Antibody Fv variants against a TetR family transcriptional regulator

Target, a TetR family transcriptional regulator from Actinomycetota (possibly a single domain): MLLAHALALAEARSAVAALADAANTEAASIEYERVLLQLDWLHHGIAPGITPPPQEARDVLFGIAETAIVTLGGFGVDPLELELVQDMLLAARESDRS

Starting Fv, with heavy (HC) and light (LC) chains each numbered sequentially: VH: QVQLQESGPGLVKPSETLSLTCTVSGFTSGVYFDHWVRQAPGKGLEWLGVINSDLLISYNTPFTSRLTISVDTSKNQFSLKLSSVTAADTAVYYCARVEPPYKDHWGQGTLVTVSS VL: EIVLTQSPDFQSVTPKEKVTITCRASQSVIFNLHWYQQKPDQSPKLLIKHISFLQSGIPSRFSGSGSGTDFTLTINSLEAEDAATYYCQQTQSDIVTFGQGTKLEIK

A model of the two together, with the target as the first chain:
Amino acid sequence: MLLAHALALAEARSAVAALADAANTEAASIEYERVLLQLDWLHHGIAPGITPPPQEARDVLFGIAETAIVTLGGFGVDPLELELVQDMLLAARESDRS
Amino acid sequence: QVQLQESGPGLVKPSETLSLTCTVSGFTSGVYFDHWVRQAPGKGLEWLGVINSDLLISYNTPFTSRLTISVDTSKNQFSLKLSSVTAADTAVYYCARVEPPYKDHWGQGTLVTVSS
Amino acid sequence: EIVLTQSPDFQSVTPKEKVTITCRASQSVIFNLHWYQQKPDQSPKLLIKHISFLQSGIPSRFSGSGSGTDFTLTINSLEAEDAATYYCQQTQSDIVTFGQGTKLEIK
Repeated sequence: MLLAHALALAEARSAVAALADAANTEAASIEYERVLLQLDWLHHGIAPGITPPPQEARDVLFGIAETAIVTLGGFGVDPLELELVQDMLLAARESDRS
Repeated sequence: QVQLQESGPGLVKPSETLSLTCTVSGFTSGVYFDHWVRQAPGKGLEWLGVINSDLLISYNTPFTSRLTISVDTSKNQFSLKLSSVTAADTAVYYCARVEPPYKDHWGQGTLVTVSS
Repeated sequence: EIVLTQSPDFQSVTPKEKVTITCRASQSVIFNLHWYQQKPDQSPKLLIKHISFLQSGIPSRFSGSGSGTDFTLTINSLEAEDAATYYCQQTQSDIVTFGQGTKLEIK
């Protein structure tokens, strides 16, 4: 795996993990954890990150996660699999808004 | 909280090897990217290389034959060795640790002068 | 290698004015464009990550925009403490690069 790919994956995983930790409900947290599992399945995860407690608003964390996931498309991640991850991320956010 | 400190000789003779160590203290995550960046007096930032928590390495192209970045995880340290130095290698050398998604920690920098 | 070209190299500005600094990449960096501030005799400080995400503790007068190859850092109401050199950085490539820098001075 290229270092730039490793960085983009680490940013995506860390942002999604922070969203799961910051979610308003256990149900929303589980939806974000499913996003993290899908990212790991696509990449066979190199190492689990330790996610510090979130200090950012959830909308900021979502923007970071969304941007980092889009960036994975630049490293040969299958576009259809990446679209699934993006759809799962949006569904998790919708679950967390209510 | 997380602090980085560069250490090593401030004066190096031409043709010798420049050697610096960055010591990381404080809490850090298990996923990080450790960089060396330098800045010649009055000039811009020049990226030298990176080593990450999985020991993947990338060097800037002009330095691939002279630069070695290494880690000592037991001491929470990473190091720079630049061989065959000239006056053009005189610079302030910074170490930095990036902790995704957004944490960025820099050392204070250390001036290394290459002179006889 | 992805070359980042900043403009201008230098700008002398009056407090409370709007300042715009541009960064142009030689090829697409997607969202992997970041902005650093460096004050004299200090380490670089990350201002903005991924084009537009302002870092914690950075005043809201700083903003970033752009896409692909053309990026802009904006300071909406310049303050005296903003006198510094500003660098764009890309991390799309395994070889990280910085722009040449833009020095802002206060009139």

Every structure and effect on binding described here was predicted by a model rather than measured.

1. The first step mutated LC phenylalanine 31 to threonine in CDR-L1, where the ring lay against target Thr67 and Val70. The variant ranked about the same, so the start remained the running best. Threonine kept Thr67, lost Val70 and hydrogen-bonded to target Thr71, probably an even trade of packing for a polar contact.

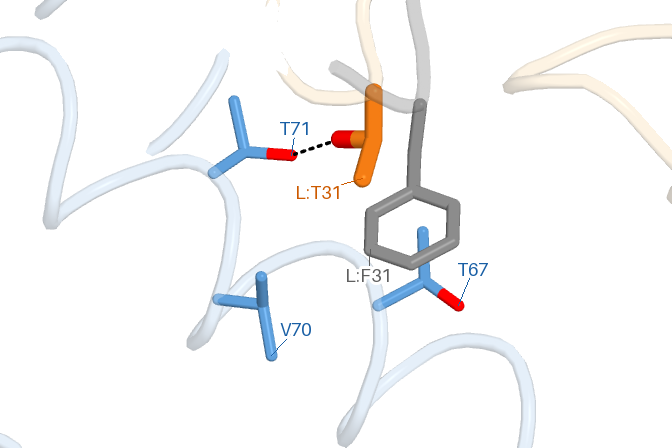
LC phenylalanine 31 to threonine, with the old side chain gray, the new one orange and target Thr67, Val70 and Thr71 blue. Each close-up shows one of several predicted models, with close polar atoms joined by dashes; the text goes by what most predictions agree on, which may be fewer bonds.

2. LC isoleucine 30 to tyrosine (CDR-L1) came with LC glutamine 92 to leucine (CDR-L3). Both old residues grazed target Thr71 and Gly74, and the glutamine also brushed Ala4 and Phe75. The pair was computed to be favorable and was carried forward. The tyrosine covered target Thr71, Gly73 and Gly74, while the leucine met Gly74 and Phe75. Glycines leave a helix surface open to large side chains, which may explain the gain, though this step isolated neither mutation.

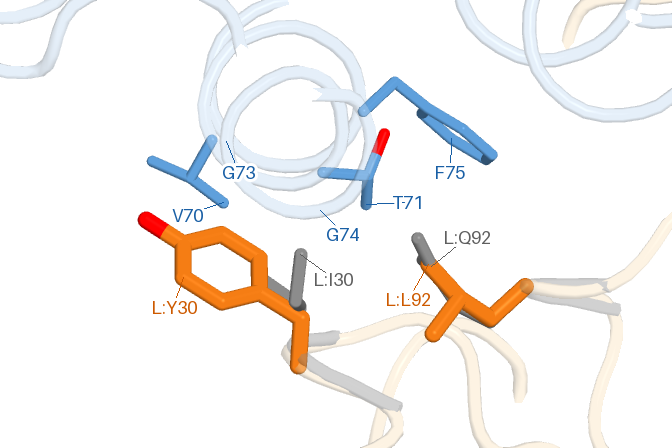
LC isoleucine 30 to tyrosine and glutamine 92 to leucine near target Val70, Thr71, Gly73, Gly74 and Phe75, with the old binder superposed on the new pose.

3. This step combined HC phenylalanine 33 to tryptophan (CDR-H1) with LC tyrosine 30 to arginine. The phenylalanine rested on target Leu3, Ala6 and Leu7, the tyrosine on Thr71, Gly73 and Gly74. The result ranked far worse and was dropped. No reliable binding pose emerged, so crowding by tryptophan and a misplaced arginine charge were both only possibilities.

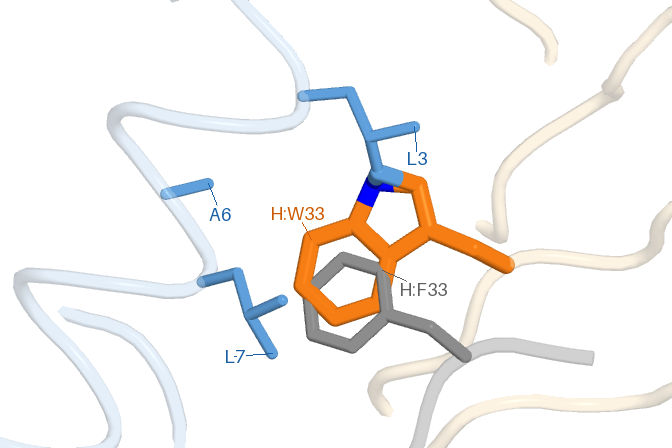
HC phenylalanine 33 to tryptophan beside target Leu3, Ala6 and Leu7.

4. HC asparagine 52 to histidine changed a CDR-H2 residue that sat against target Leu3. The mutation was computed to be strongly unfavorable and was not kept. The model could not place the antibody with confidence, perhaps because the ring needed more room than the amide.

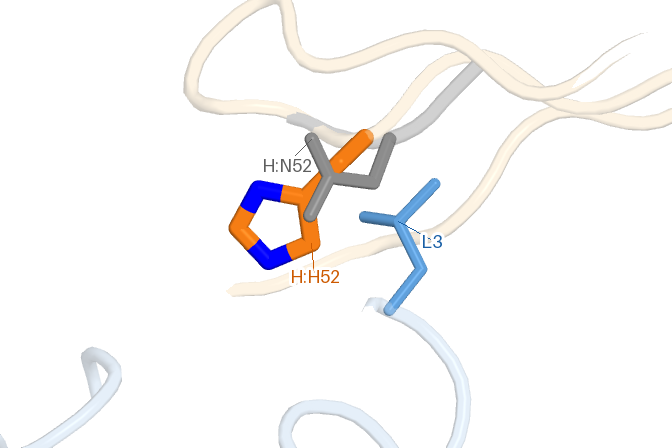
HC asparagine 52 to histidine beside target Leu3.

5. In CDR-H3, HC proline 100 to lysine replaced a residue that contacted target Ala10 and Glu11 and hydrogen-bonded through its backbone to Thr51. It ranked far worse than the running best, which stood. The complex became too uncertain to read, but a flexible lysine may have failed to hold the loop shape that proline set.

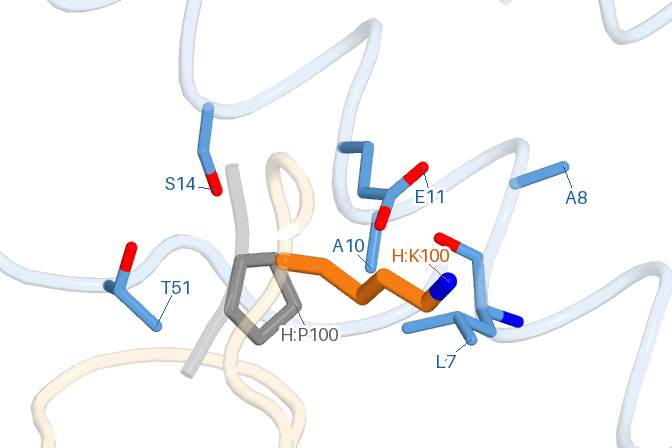
HC proline 100 to lysine, overlaid on the earlier pose, with target Leu7, Ala8, Ala10, Glu11, Ser14 and Thr51.

6. LC tyrosine 30 to serine was paired with LC threonine 91 to arginine (CDR-L3). The tyrosine lay over target Thr71, Gly73 and Gly74, and the threonine skimmed Ala4 and Phe75. Together they ranked worse and were discarded. Serine made no lasting contact, while arginine leaned on target Leu7. Lost ring packing, a charge beside a hydrophobic residue, or both could have been responsible.

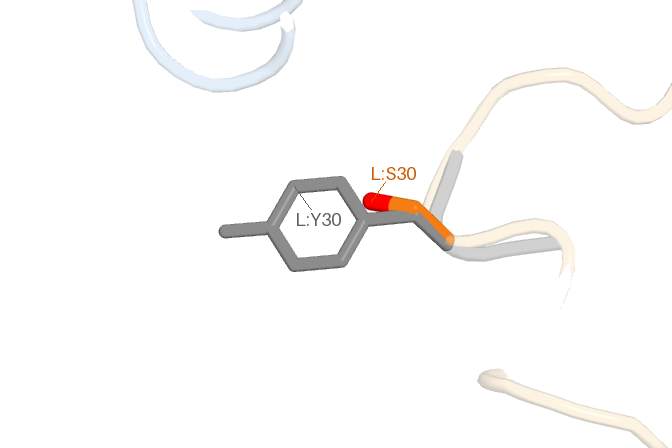
LC tyrosine 30 to serine, with the old binder superposed on the new pose and no target residue near enough to draw.

7. Next came LC phenylalanine 53 to alanine in CDR-L2, where the ring met target Gly63 and Ile64. This was computed to be unfavorable, leaving the running best unchanged. Alanine had no steady hold on the target, and a new contact between LC Asn32 and target Thr71 apparently did not replace the missing hydrophobic surface.

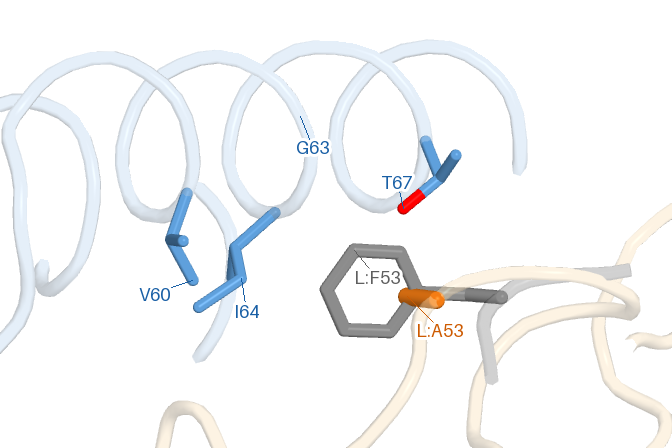
LC phenylalanine 53 to alanine with target Val60, Gly63, Ile64 and Thr67.

8. HC phenylalanine 33 to leucine changed only the residue facing target Leu3, Ala6 and Leu7. The variant ranked much worse and was set aside. It yielded no trustworthy pose. Since leucine is also hydrophobic, this patch probably depended on the size and flat shape of the phenyl ring.

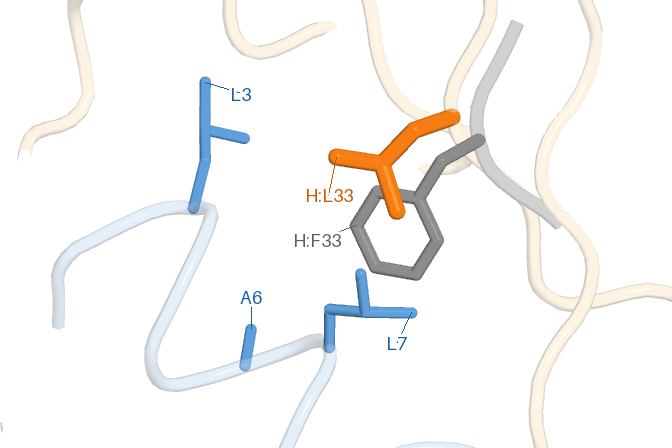
HC phenylalanine 33 to leucine beside target Leu3, Ala6 and Leu7.

9. HC tyrosine 102 to asparagine altered a CDR-H3 residue lying against target Ile64. It ranked better and became the running best. Asparagine retained Ile64 and hydrogen-bonded to target Glu56, although HC Val31 lost target Pro48 and LC His50 lost its hydrogen bond to target Glu11. A compact amide may have suited this spot near an acidic loop residue better than a bulky ring.

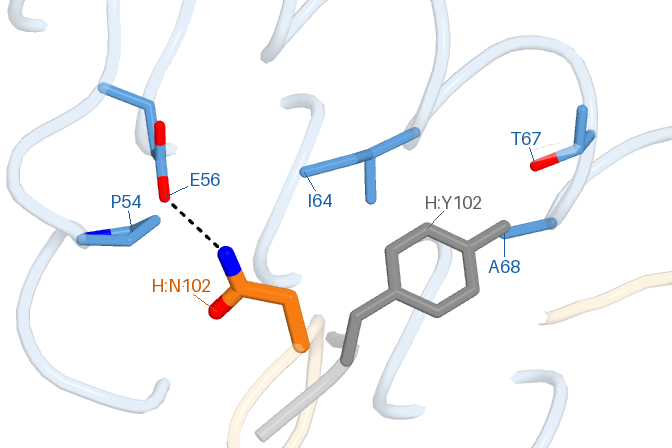
HC tyrosine 102 to asparagine with target Pro54, Glu56, Ile64, Thr67 and Ala68.

10. HC glycine 30 to serine added a side chain at a CDR-H1 position with no stable target contact. The effect was computed to be neutral, and glycine stayed. Serine only brushed target Ile50, presumably too lightly to matter.

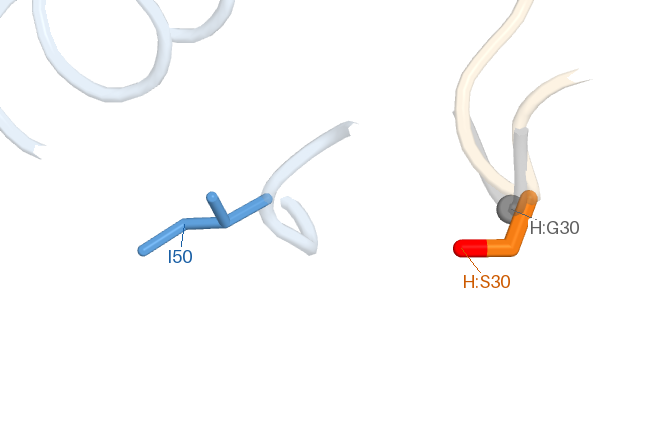
HC glycine 30 to serine near target Ile50.

11. Next door, HC serine 29 to arginine replaced a residue in glancing contact with target Thr51 and Pro52. The ranking hardly moved, and the mutation was not retained. Arginine settled against Pro52, but this likely peripheral contact seemed to add little.

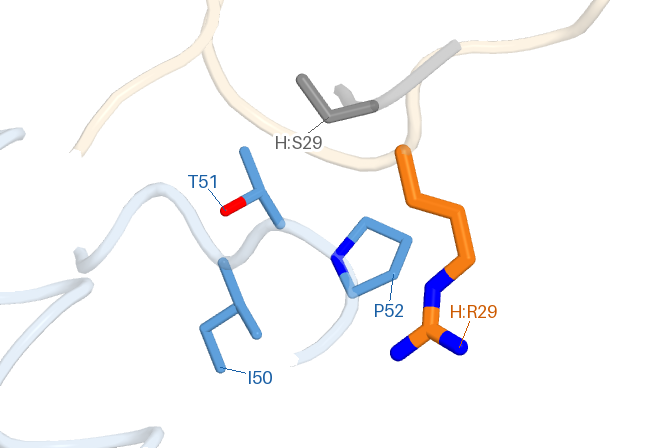
HC serine 29 to arginine near target Ile50, Thr51 and Pro52.

12. LC asparagine 32 to proline changed a CDR-L1 residue that just reached target Thr71 and Phe75. Computed to be favorable, it joined the running best. Proline pressed against Thr71, and HC Val31, Val50 and Lys103 picked up target Pro48, Leu3 and Pro54, respectively. Meanwhile HC Pro101 lost target Glu11 and Ile64, and LC Tyr30 lost target Gly73. Proline may have stiffened the loop and subtly reseated the whole Fv.

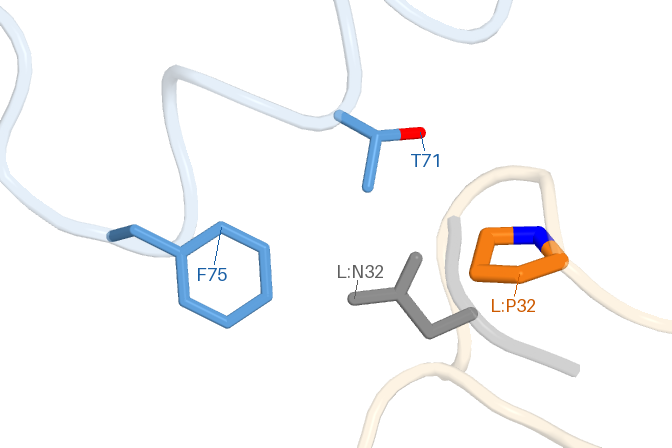
LC asparagine 32 to proline with target Thr71 and Phe75.

13. LC proline 32 to tyrosine came with LC threonine 91 to valine. The proline sat on target Thr71, and the threonine grazed Ala4 and Leu7. This combination ranked far worse and was dropped. Tyrosine reached target Leu7, Ala8 and Thr71, and valine also met Leu7. HC Pro101 regained target Ile64, while LC His50 lost target Ala68. These contacts did not explain the decline, though crowding or lost loop rigidity might.

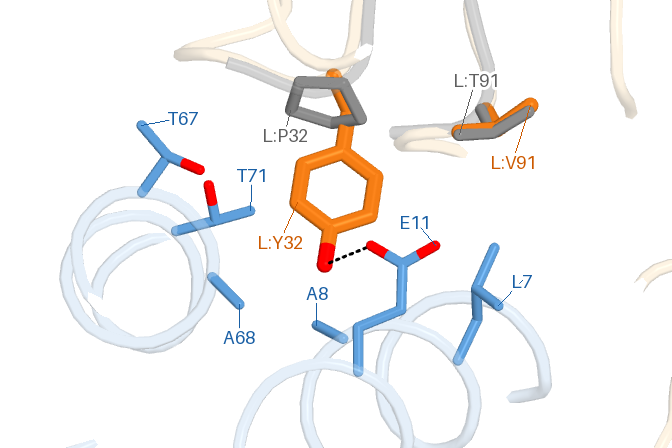
LC proline 32 to tyrosine and threonine 91 to valine with target Leu7, Ala8, Glu11, Thr67, Ala68 and Thr71.

14. LC phenylalanine 53 to leucine replaced the ring that now spanned target Gly63, Ile64 and Thr67. The variant ranked level with the running best, which kept phenylalanine. Leucine held Gly63 and Ile64; elsewhere, HC Pro101 gained target Ile64 and HC Val50 lost target Leu3. Taken with the alanine in step 7, this suggested a need for hydrophobic bulk rather than aromaticity.

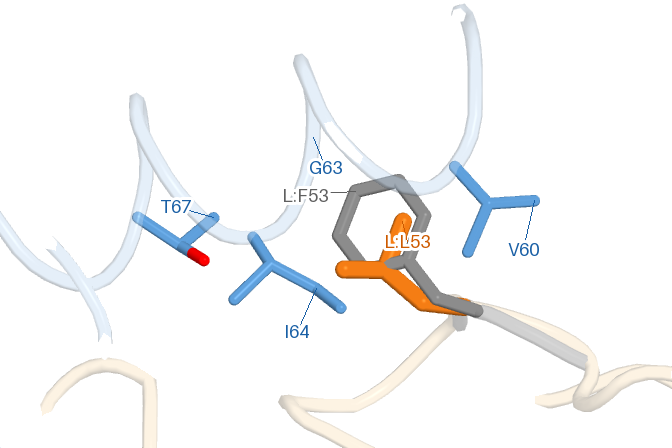
LC phenylalanine 53 to leucine with target Val60, Gly63, Ile64 and Thr67.

15. LC tyrosine 30 to isoleucine restored the starting residue where the ring covered target Thr71 and Gly74. The change was computed to be about neutral, and tyrosine stayed. Isoleucine merely skimmed target Val70, Thr71 and Gly74, while LC Lys49 added packing against target Glu11. This hinted that LC Leu92 had supplied much of the gain in step 2, although the background had since changed.

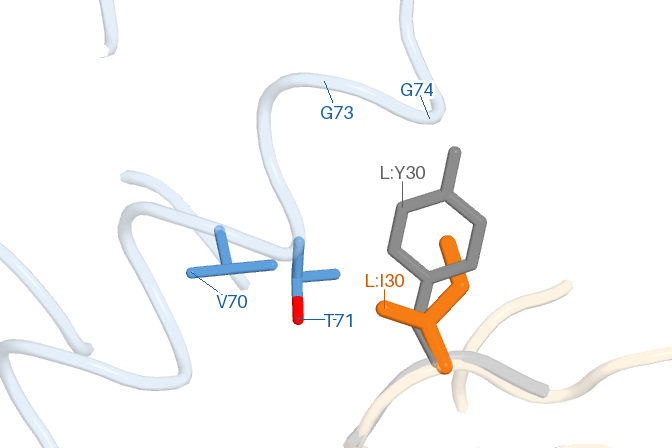
LC tyrosine 30 to isoleucine with target Val70, Thr71, Gly73 and Gly74.

16. LC aspartate 94 to valine altered a CDR-L3 residue that contacted target Leu2 and Leu3 and hydrogen-bonded to the backbone of Leu3 and Ala4. It was computed to be highly unfavorable and was discarded. Valine kept only Leu2, and LC Tyr30 lost target Thr71. Aspartate had probably capped the exposed backbone NH groups at the start of the target helix, which valine cannot do.

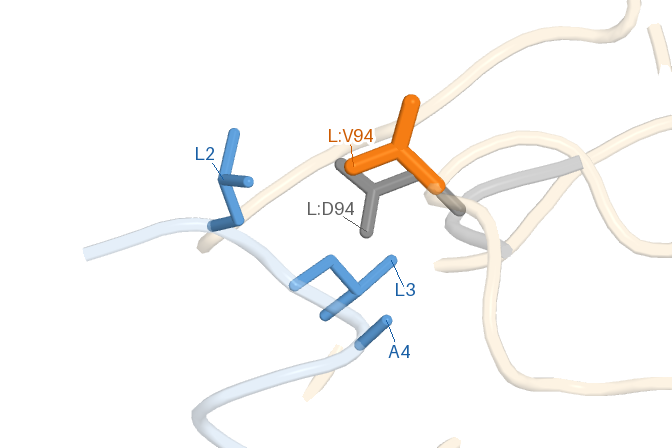
LC aspartate 94 to valine with target Leu2, Leu3 and Ala4.

17. HC serine 58 to asparagine (CDR-H2) was combined with LC serine 93 to isoleucine (CDR-L3). The serines lightly touched target Leu3 and Ala4, respectively. The pair ranked far worse, so the running best stood. Both new residues made the same faint contacts, while LC Tyr30 came away from target Thr71 and Gly74. Extra bulk may have shifted the Fv, but the local contacts gave no explanation, and neither mutation was tested alone.

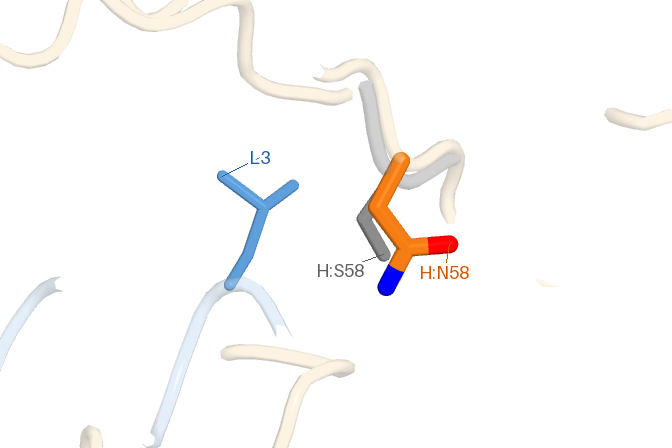
HC serine 58 to asparagine beside target Leu3.

The overall best was the design from step 12, which ranked far better than the start and had a confidently predicted interface. It carried LC isoleucine 30 to tyrosine, LC asparagine 32 to proline, LC glutamine 92 to leucine and HC tyrosine 102 to asparagine.

Final Fv: VH: QVQLQESGPGLVKPSETLSLTCTVSGFTSGVYFDHWVRQAPGKGLEWLGVINSDLLISYNTPFTSRLTISVDTSKNQFSLKLSSVTAADTAVYYCARVEPPNKDHWGQGTLVTVSS VL: EIVLTQSPDFQSVTPKEKVTITCRASQSVYFPLHWYQQKPDQSPKLLIKHISFLQSGIPSRFSGSGSGTDFTLTINSLEAEDAATYYCQQTLSDIVTFGQGTKLEIK

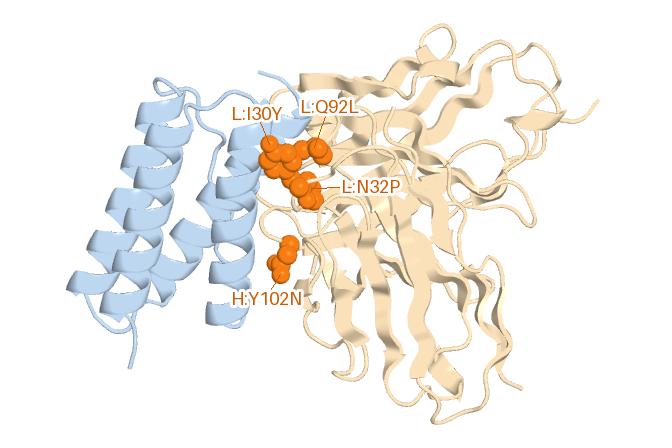
The final complex, with the target pale blue, the binder pale orange and side chains that differ from the start as orange spheres.

On the target's first helix, the predictions favored a phenyl ring at HC 33 against Leu3, Ala6, Leu7 and Ala10, and an aspartate at LC 94 to accept backbone hydrogen bonds. They also favored keeping HC Pro100 against target Ala10 and Glu11. That glutamate formed a salt bridge with LC Lys49 and a hydrogen bond with LC His50, neither of which was mutated.

Along target Gly63 to Phe75, the predictions favored mostly nonpolar packing: phenylalanine or leucine at LC 53, proline at LC 32 and probably leucine at LC 92. Asparagine outranked tyrosine at HC 102, although its hydrogen bond to target Glu56 was absent from the final model. HC 29, HC 30 and LC 31 tolerated the mutations tried, and LC 30 accepted tyrosine or isoleucine.

The predictions argued against leucine at HC 33, histidine at HC 52, lysine at HC 100, alanine at LC 53 and valine at LC 94. Adding bulk close to the target's first helix also looked risky, though most of that evidence came from paired mutations.